# Single replacements in a minibinder against a Parnassius peptidase S1 domain

The site on this peptidase S1 domain-containing protein from Parnassius mixes nonpolar side chains with charged groups and exposed backbone. A binder must cover the former without leaving the latter buried and unpaired. Replacements in a 66-residue helical minibinder were each compared with the incumbent, the best design so far. All structures and binding changes came from computational modelling, and none was measured.

Target: MLSDEKRTVISLFTRRSILALKGVTSQSTSENPWVVHLRIAVSTNGELNSCVGALIDNRWVLTAATCMENVRYVWIRYGADNVINPKLVTETSTARILGDIALISINRHVEYTENINAIALASIDDEVPAIGTLCGYGAGPGYSPGEQLVCSEWILEPLGDGTIIGISEDVPATQYDIGAPLVSNGVQIGVLVLPIEGFESAVFVNPAIYRDWIEEQTGIEL

Starting binder: MSEEYKENLFKFIRALKEAGLFSVLQDIQKNGGKPSEKTIERLKKLEKYLESDKLKELFDKAYKQR

This is the structural model for those sequences.
Amino acid sequence: MLSDEKRTVISLFTRRSILALKGVTSQSTSENPWVVHLRIAVSTNGELNSCVGALIDNRWVLTAATCMENVRYVWIRYGADNVINPKLVTETSTARILGDIALISINRHVEYTENINAIALASIDDEVPAIGTLCGYGAGPGYSPGEQLVCSEWILEPLGDGTIIGISEDVPATQYDIGAPLVSNGVQIGVLVLPIEGFESAVFVNPAIYRDWIEEQTGIEL
Amino acid sequence: MSEEYKENLFKFIRALKEAGLFSVLQDIQKNGGKPSEKTIERLKKLEKYLESDKLKELFDKAYKQR
């Protein structure tokens, strides 16, 4: 068994928080049309998980690998300022996973609208800026999956290997935000892979380190 | 949030990465805040990192400045 001090440290990483509106920069898919909500049925018991992703093409969503592990089915909600009122819902069971990321094949062509559009991905030559925007749905009462889109400002430190550490004082990244796009200047520079709510922090992976694999799997010329 | 606190957070999270703890934390979150049997074995093997004076100091700085 772990010591009392080790158990105290571990409990801080599982602490949950409630969304505060201070620090919010947007709540609209008209300003963030690439953001998609993911509801995921896993193979073992019909349990439903929530994640976030980004539309990167008419046929592909980028998200975190952990969101798609053991996936049986995923519902993708597009243009959803609130999860209850999406502009479009599609469903698929097809995902491809490498390292920390996953690609969801929509298996049909999604038409772009004011609230549904793709985001460009960072290239390896792009510097990671000091500030980015993270969009997700957070958590609601009782730490239930959140329903309202919230975008907020994050202070970033890239580590050089594609890992980016971010901090945000006011708007937490929750377990329901895994897969969410970190964006700067209209380019996705990160995928949320590990929220650390007890320390107002999160870990992201820059999709630029997967650029060749993404092109190979999707046929997209990035 | 002060600049000193932000610097201490970045140092602490970087130290978690250097200790190989990101995957451990991901597993704990996936299992509802409780480590799986596999994760408990990994924690035992990494026990020296969890009791490292450096990690404890960085944790204390980050935690006390919250």

## 1. Leu9Phe

Binder Leu9, in helix 1, lay against target Ile167 and Phe199. Leu9Phe gave a far looser predicted binder than the incumbent. No reliable binding mode emerged, suggesting that a rigid ring did not fit the leucine's space.

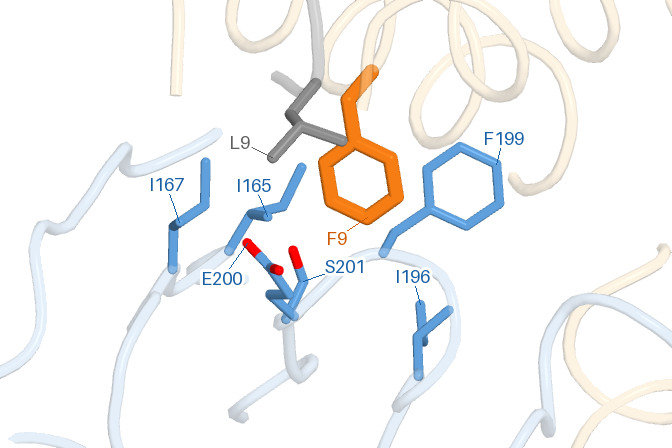
Leu9Phe near target Ile167 and Phe199, with the old side chain gray, the new one orange and target residues blue. Here and below, any dashes link polar atoms that lie close in one sampled model; the discussion ignores those that don't recur across predictions.

## 2. Phe12Tyr

Binder Phe12, in helix 1, contacted target Phe13 and Phe199. No effect on affinity was expected from Phe12Tyr. The tyrosine kept Phe199 and exchanged Phe13 for target Leu12, apparently an even trade.

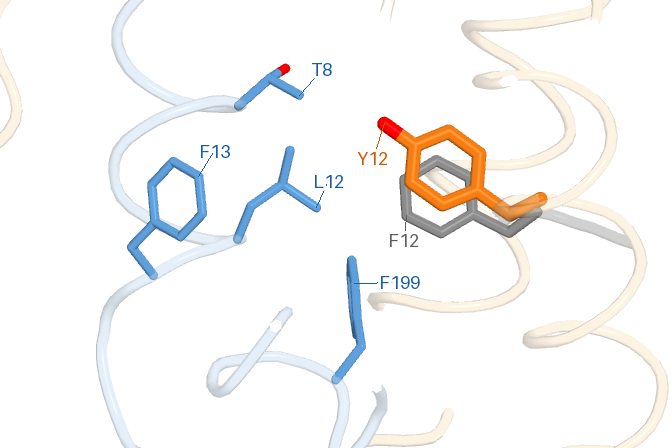
Phe12Tyr with target Leu12, Phe13 and Phe199.

## 3. Ile13Thr

Binder Ile13, in helix 1, rested on target Ile165, Ile196 and Ser201. Ile13Thr strengthened the predicted association and was carried forward. Threonine retained both isoleucines and hydrogen-bonded to Ser201, probably satisfying a hydroxyl that isoleucine could only cover.

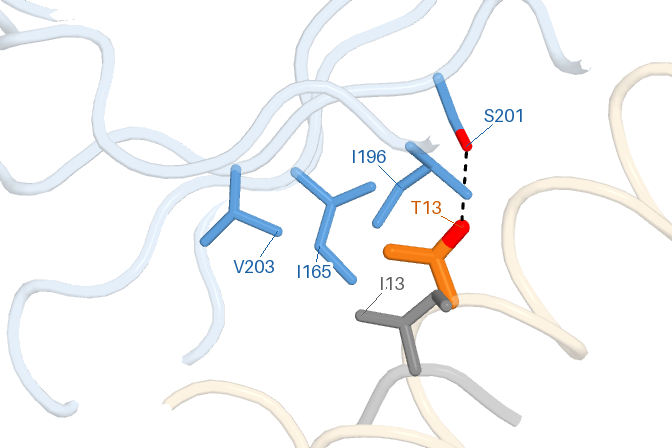
Ile13Thr with target Ile165, Ile196 and Ser201.

## 4. Gly33Asp

Binder Gly33, in the loop after helix 2, grazed target Thr14. Gly33Asp was predicted to bind worse than the incumbent. Aspartate also only grazed Thr14, while binder Thr13 lost target Ile196 and binder Leu21 lost target Val9. The loop may have needed glycine's backbone freedom.

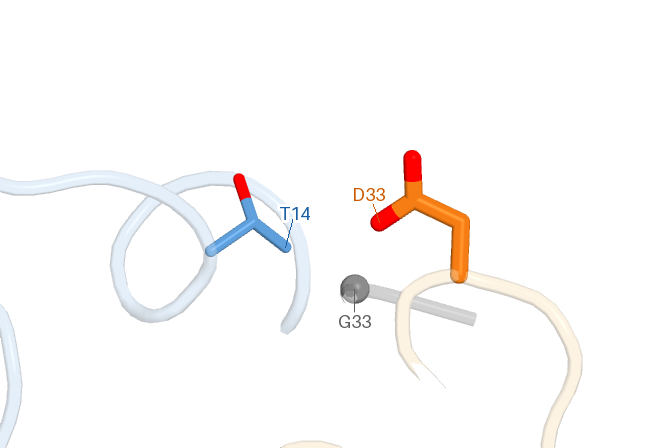
Gly33Asp beside target Thr14.

## 5. Gln26Ala

Binder Gln26, in helix 2, hydrogen-bonded to the backbone of target Val193 and lay against Leu194. Gln26Ala was modelled as about as tight a binder as the incumbent. Alanine lost that bond and scarcely reached Leu194, but binder Gln29 gained a bond to the backbone of target Glu197, possibly compensating.

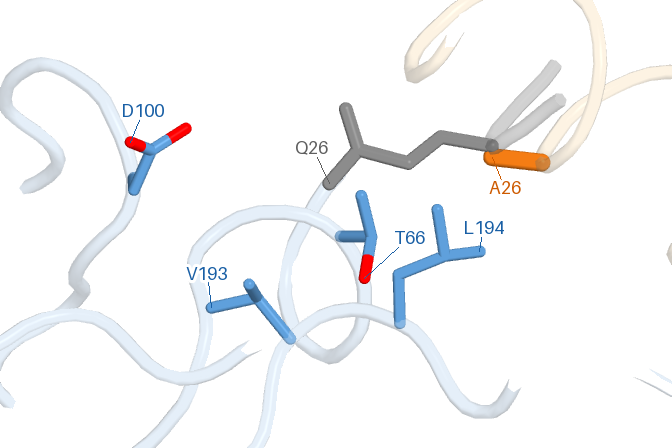
Gln26Ala with target Val193 and Leu194.

## 6. Tyr63His

Binder Tyr63, in helix 4, leaned on target Phe199. The predicted effect of Tyr63His on affinity was detrimental. Histidine made only marginal contact, so its smaller, more polar ring probably covered Phe199 less well.

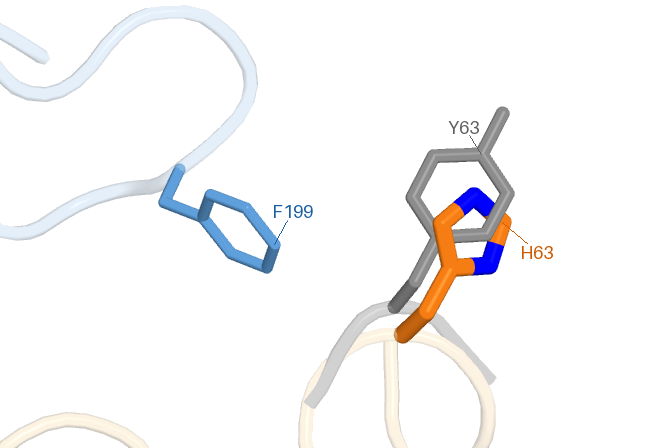
Tyr63His beside target Phe199.

## 7. Phe22Arg

Binder Phe22, in helix 2, covered target Leu194 and Val203. Phe22Arg greatly weakened the modelled association. The complex could not be placed with confidence, plausibly because a charged group was a poor partner for this nonpolar patch.

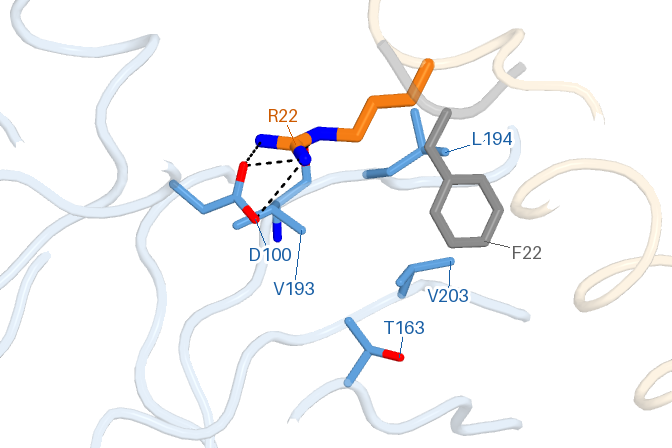
Phe22Arg with target Leu194 and Val203.

## 8. Tyr5Asn

Binder Tyr5, in helix 1, lay against target Glu200 and hydrogen-bonded to it. Tyr5Asn was expected to bind worse than the incumbent. Asparagine held no steady target contact and was probably too short to reach the glutamate.

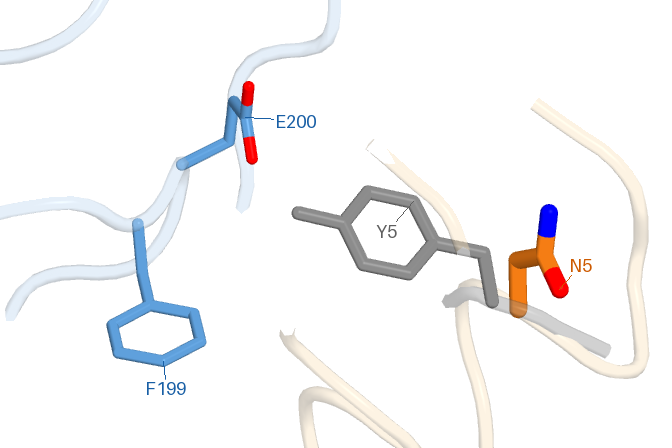
Tyr5Asn with target Phe199 and Glu200.

## 9. Lys17Phe

Binder Lys17, in helix 1, ran along target Leu159 and Thr163 and formed a salt bridge with Asp161. Lys17Phe yielded a much looser predicted binder. No dependable pose was obtained; losing the charge pair and adding a bulky ring may both have contributed.

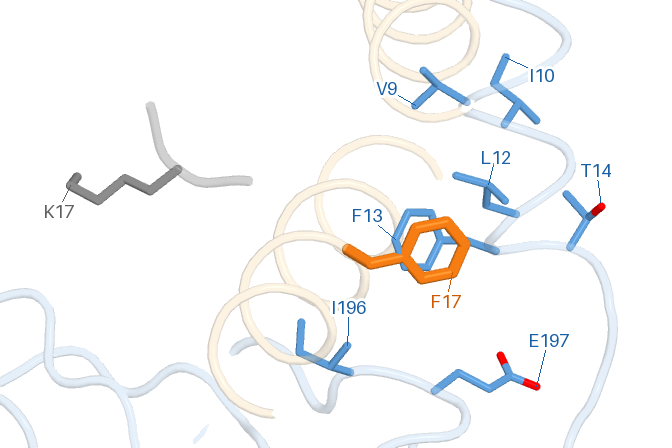
Lys17Phe, overlaid on the incumbent's pose, with target Phe13, Ile196 and Glu197.

## 10. Gln26Gly

Gln26Gly changed the helix 2 glutamine that contacted target Leu194 and the Val193 backbone. Its computed effect on affinity was unfavorable. Glycine only brushed Leu194. Since alanine had given up the same contacts without penalty, glycine's poor helix propensity was the likelier cause.

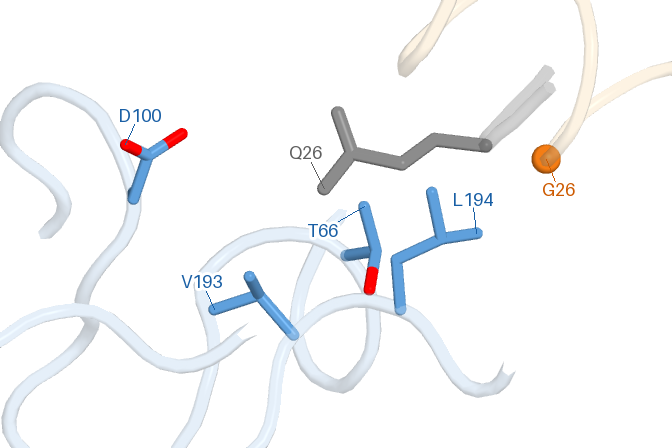
Gln26Gly with target Val193 and Leu194.

## 11. Phe10Lys

Binder Phe10, in helix 1, spanned target Ile155, Glu157, Ile165 and Ile167. Phe10Lys sharply weakened the predicted association. Lysine touched Glu157, Leu159 and Ile165 but left Ile155 and Ile167, and binder Tyr5 lost target Glu200. A new salt bridge from binder Lys6 to target Glu157 apparently could not offset the lost nonpolar cover.

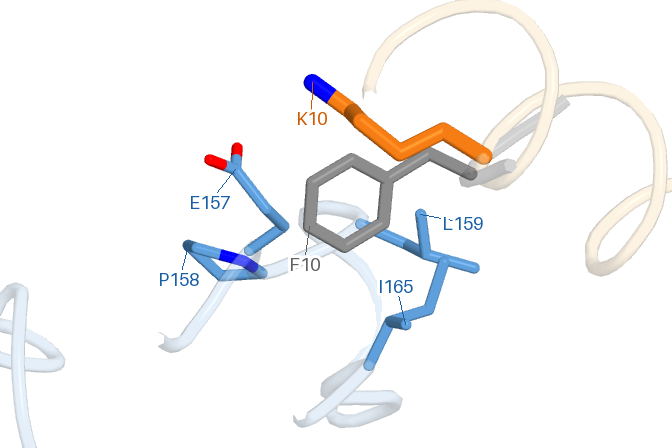
Phe10Lys, with the incumbent overlaid on the new pose, near target Glu157, Leu159 and Ile165.

## 12. Leu25Val

Binder Leu25, in helix 2, sat against target Phe13 and Leu194. Leu25Val was predicted to bind better and joined Ile13Thr in the incumbent. Valine kept both partners, and the gains lay elsewhere: binder Lys17 hydrogen-bonded to target Thr163, binder Ile28 reached target Phe13, and binder Gln29 bonded to the target Glu197 backbone. The shorter side chain may have let the helix settle closer.

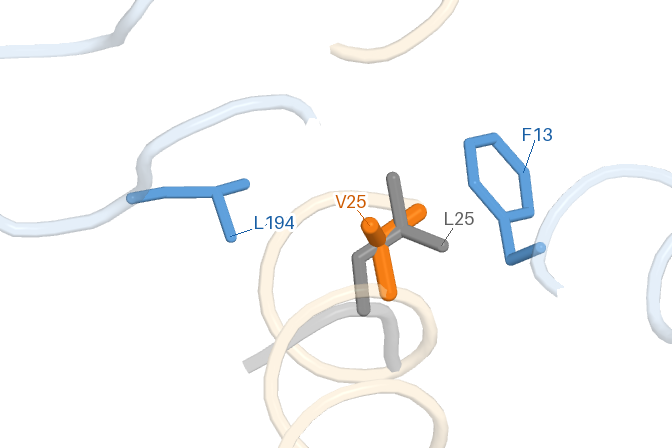
Leu25Val with target Phe13 and Leu194.

## 13. Gly33Asp

In the new incumbent, the binder's loop residue Gly33 lightly touched target Ile10, Phe13 and Thr14. Here Gly33Asp produced a far looser modelled binder. Aspartate found no steady partner, and binder Pro35 lost target Ile10, again consistent with a distorted loop.

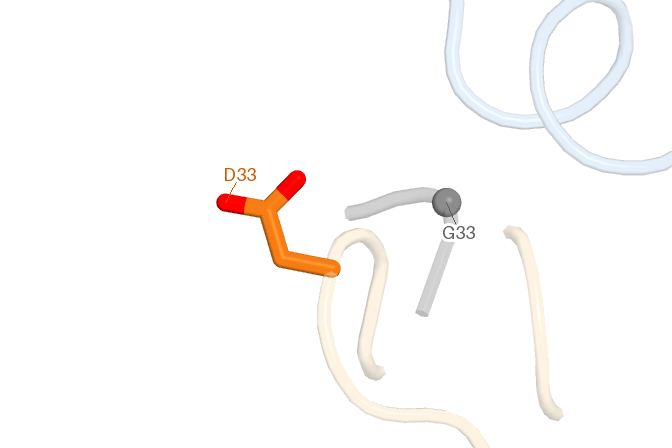
Gly33Asp, with the incumbent overlaid on the new pose and no target residue near enough to draw.

## 14. Gln29Val

Binder Gln29, in helix 2, hydrogen-bonded to the backbone of target Pro195 and Glu197. The expected effect of Gln29Val on affinity was strongly detrimental. Valine touched target Gln175 instead, and binder Phe12 lost target Phe13. The missing amide probably cost the helix its hold on that stretch of backbone.

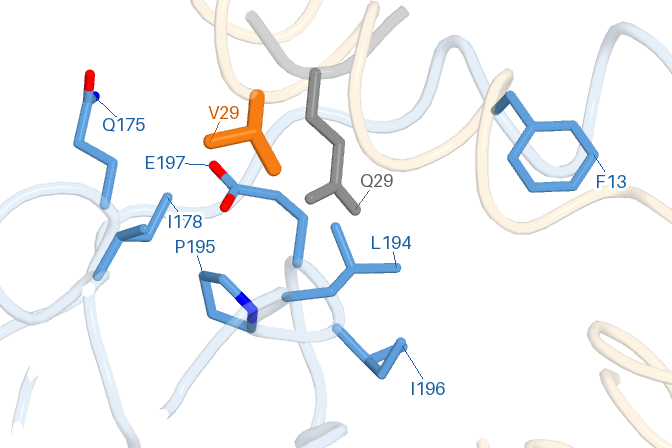
Gln29Val with target Gln175, Pro195 and Glu197.

## 15. Phe59Met

Binder Phe59, in helix 4, contacted target Leu12, Arg16 and Phe199. Phe59Met greatly weakened the computed association. Methionine kept Leu12 and reached target Val9 but lost Arg16 and Phe199, suggesting that a flexible chain could not substitute for the broad ring.

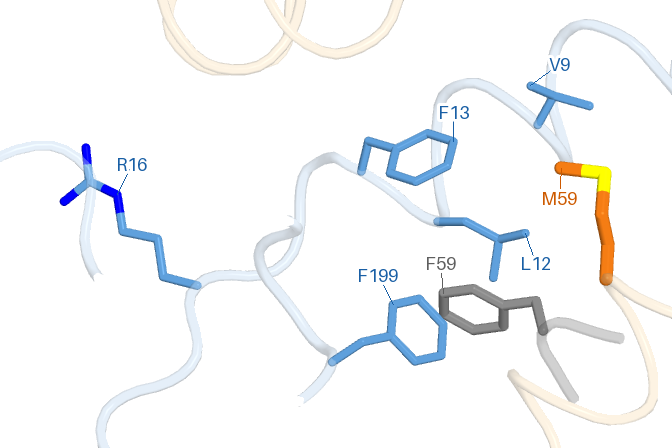
Phe59Met with target Val9, Leu12, Arg16 and Phe199.

## 16. Phe12Tyr

Binder Phe12 still lay against target Phe13 and Phe199 from helix 1. Phe12Tyr was predicted to bind about the same as the incumbent. Tyrosine again kept Phe199 and lost Phe13, which binder Val24 now touched. Either ring seemed adequate.

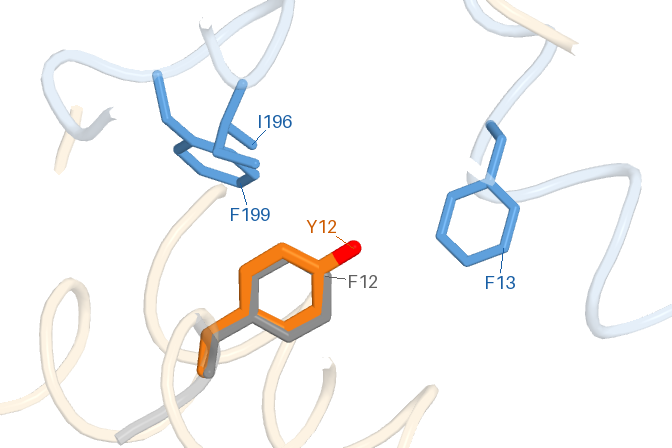
Phe12Tyr with target Phe13 and Phe199.

## 17. Ser52His

Binder Ser52, in helix 4, touched target Glu5 and Thr8. Ser52His gave about as tight a predicted binder as the incumbent. Histidine hydrogen-bonded to the Glu5 backbone and reached target Lys6 and Val9, but left Thr8 and cost binder Leu21 its Val9 contact. Gains and losses may have cancelled.

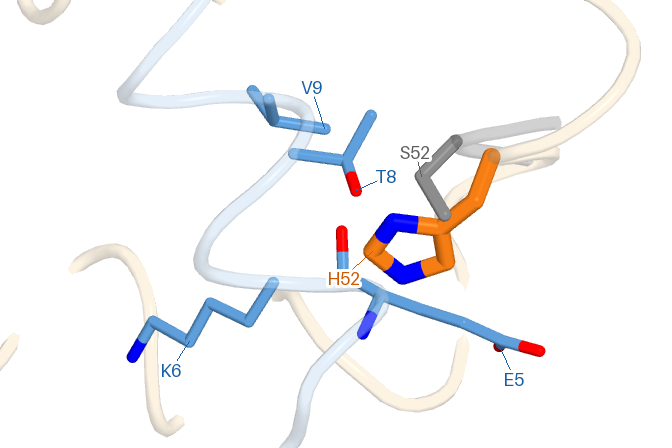
Ser52His with target Glu5, Lys6, Thr8 and Val9.

## The best design

The best design carried Ile13Thr+Leu25Val. Its interface was confidently modelled, and it was predicted to bind far better than the starting design.

Final binder: MSEEYKENLFKFTRALKEAGLFSVVQDIQKNGGKPSEKTIERLKKLEKYLESDKLKELFDKAYKQR

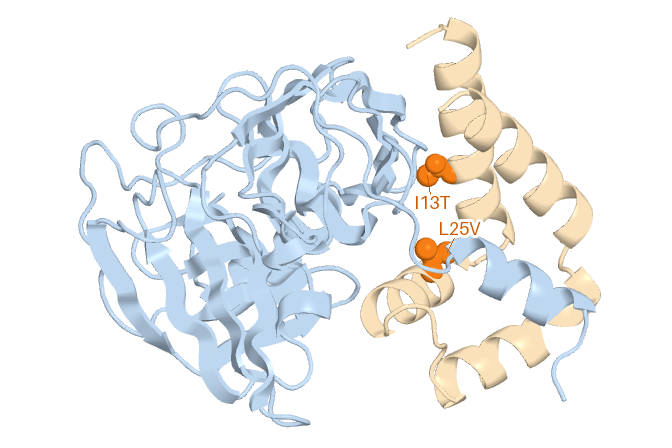
The complex, with the target pale blue, the binder pale orange, and the Ile13Thr and Leu25Val side chains as orange spheres.

## What the target wants

The predictions favored nonpolar side chains of the right size at the binder's main packing positions: Leu9 against target Ile167 and Phe199, Phe10 over the target's strand isoleucines, Phe22 on target Leu194 and Val203, and a compact Val25 against target Phe13 and Leu194. Binder Phe59 and Tyr63 supplied large rings around target Phe199, and position 12 accepted phenylalanine or tyrosine.

Favored polar residues had specific partners: binder Thr13 with target Ser201, binder Tyr5 with target Glu200, binder Lys17 with target Asp161, and binder Gln29 with the target backbone at Pro195 and Glu197. Binder position 26 tolerated alanine, and position 52 histidine.

The predictions argued against positive charge at binder positions 10 and 22, phenylalanine at 9 or 17, shorter side chains at 5 or 29, methionine at 59, histidine at 63, glycine within the helix at 26, and aspartate in place of the loop's Gly33.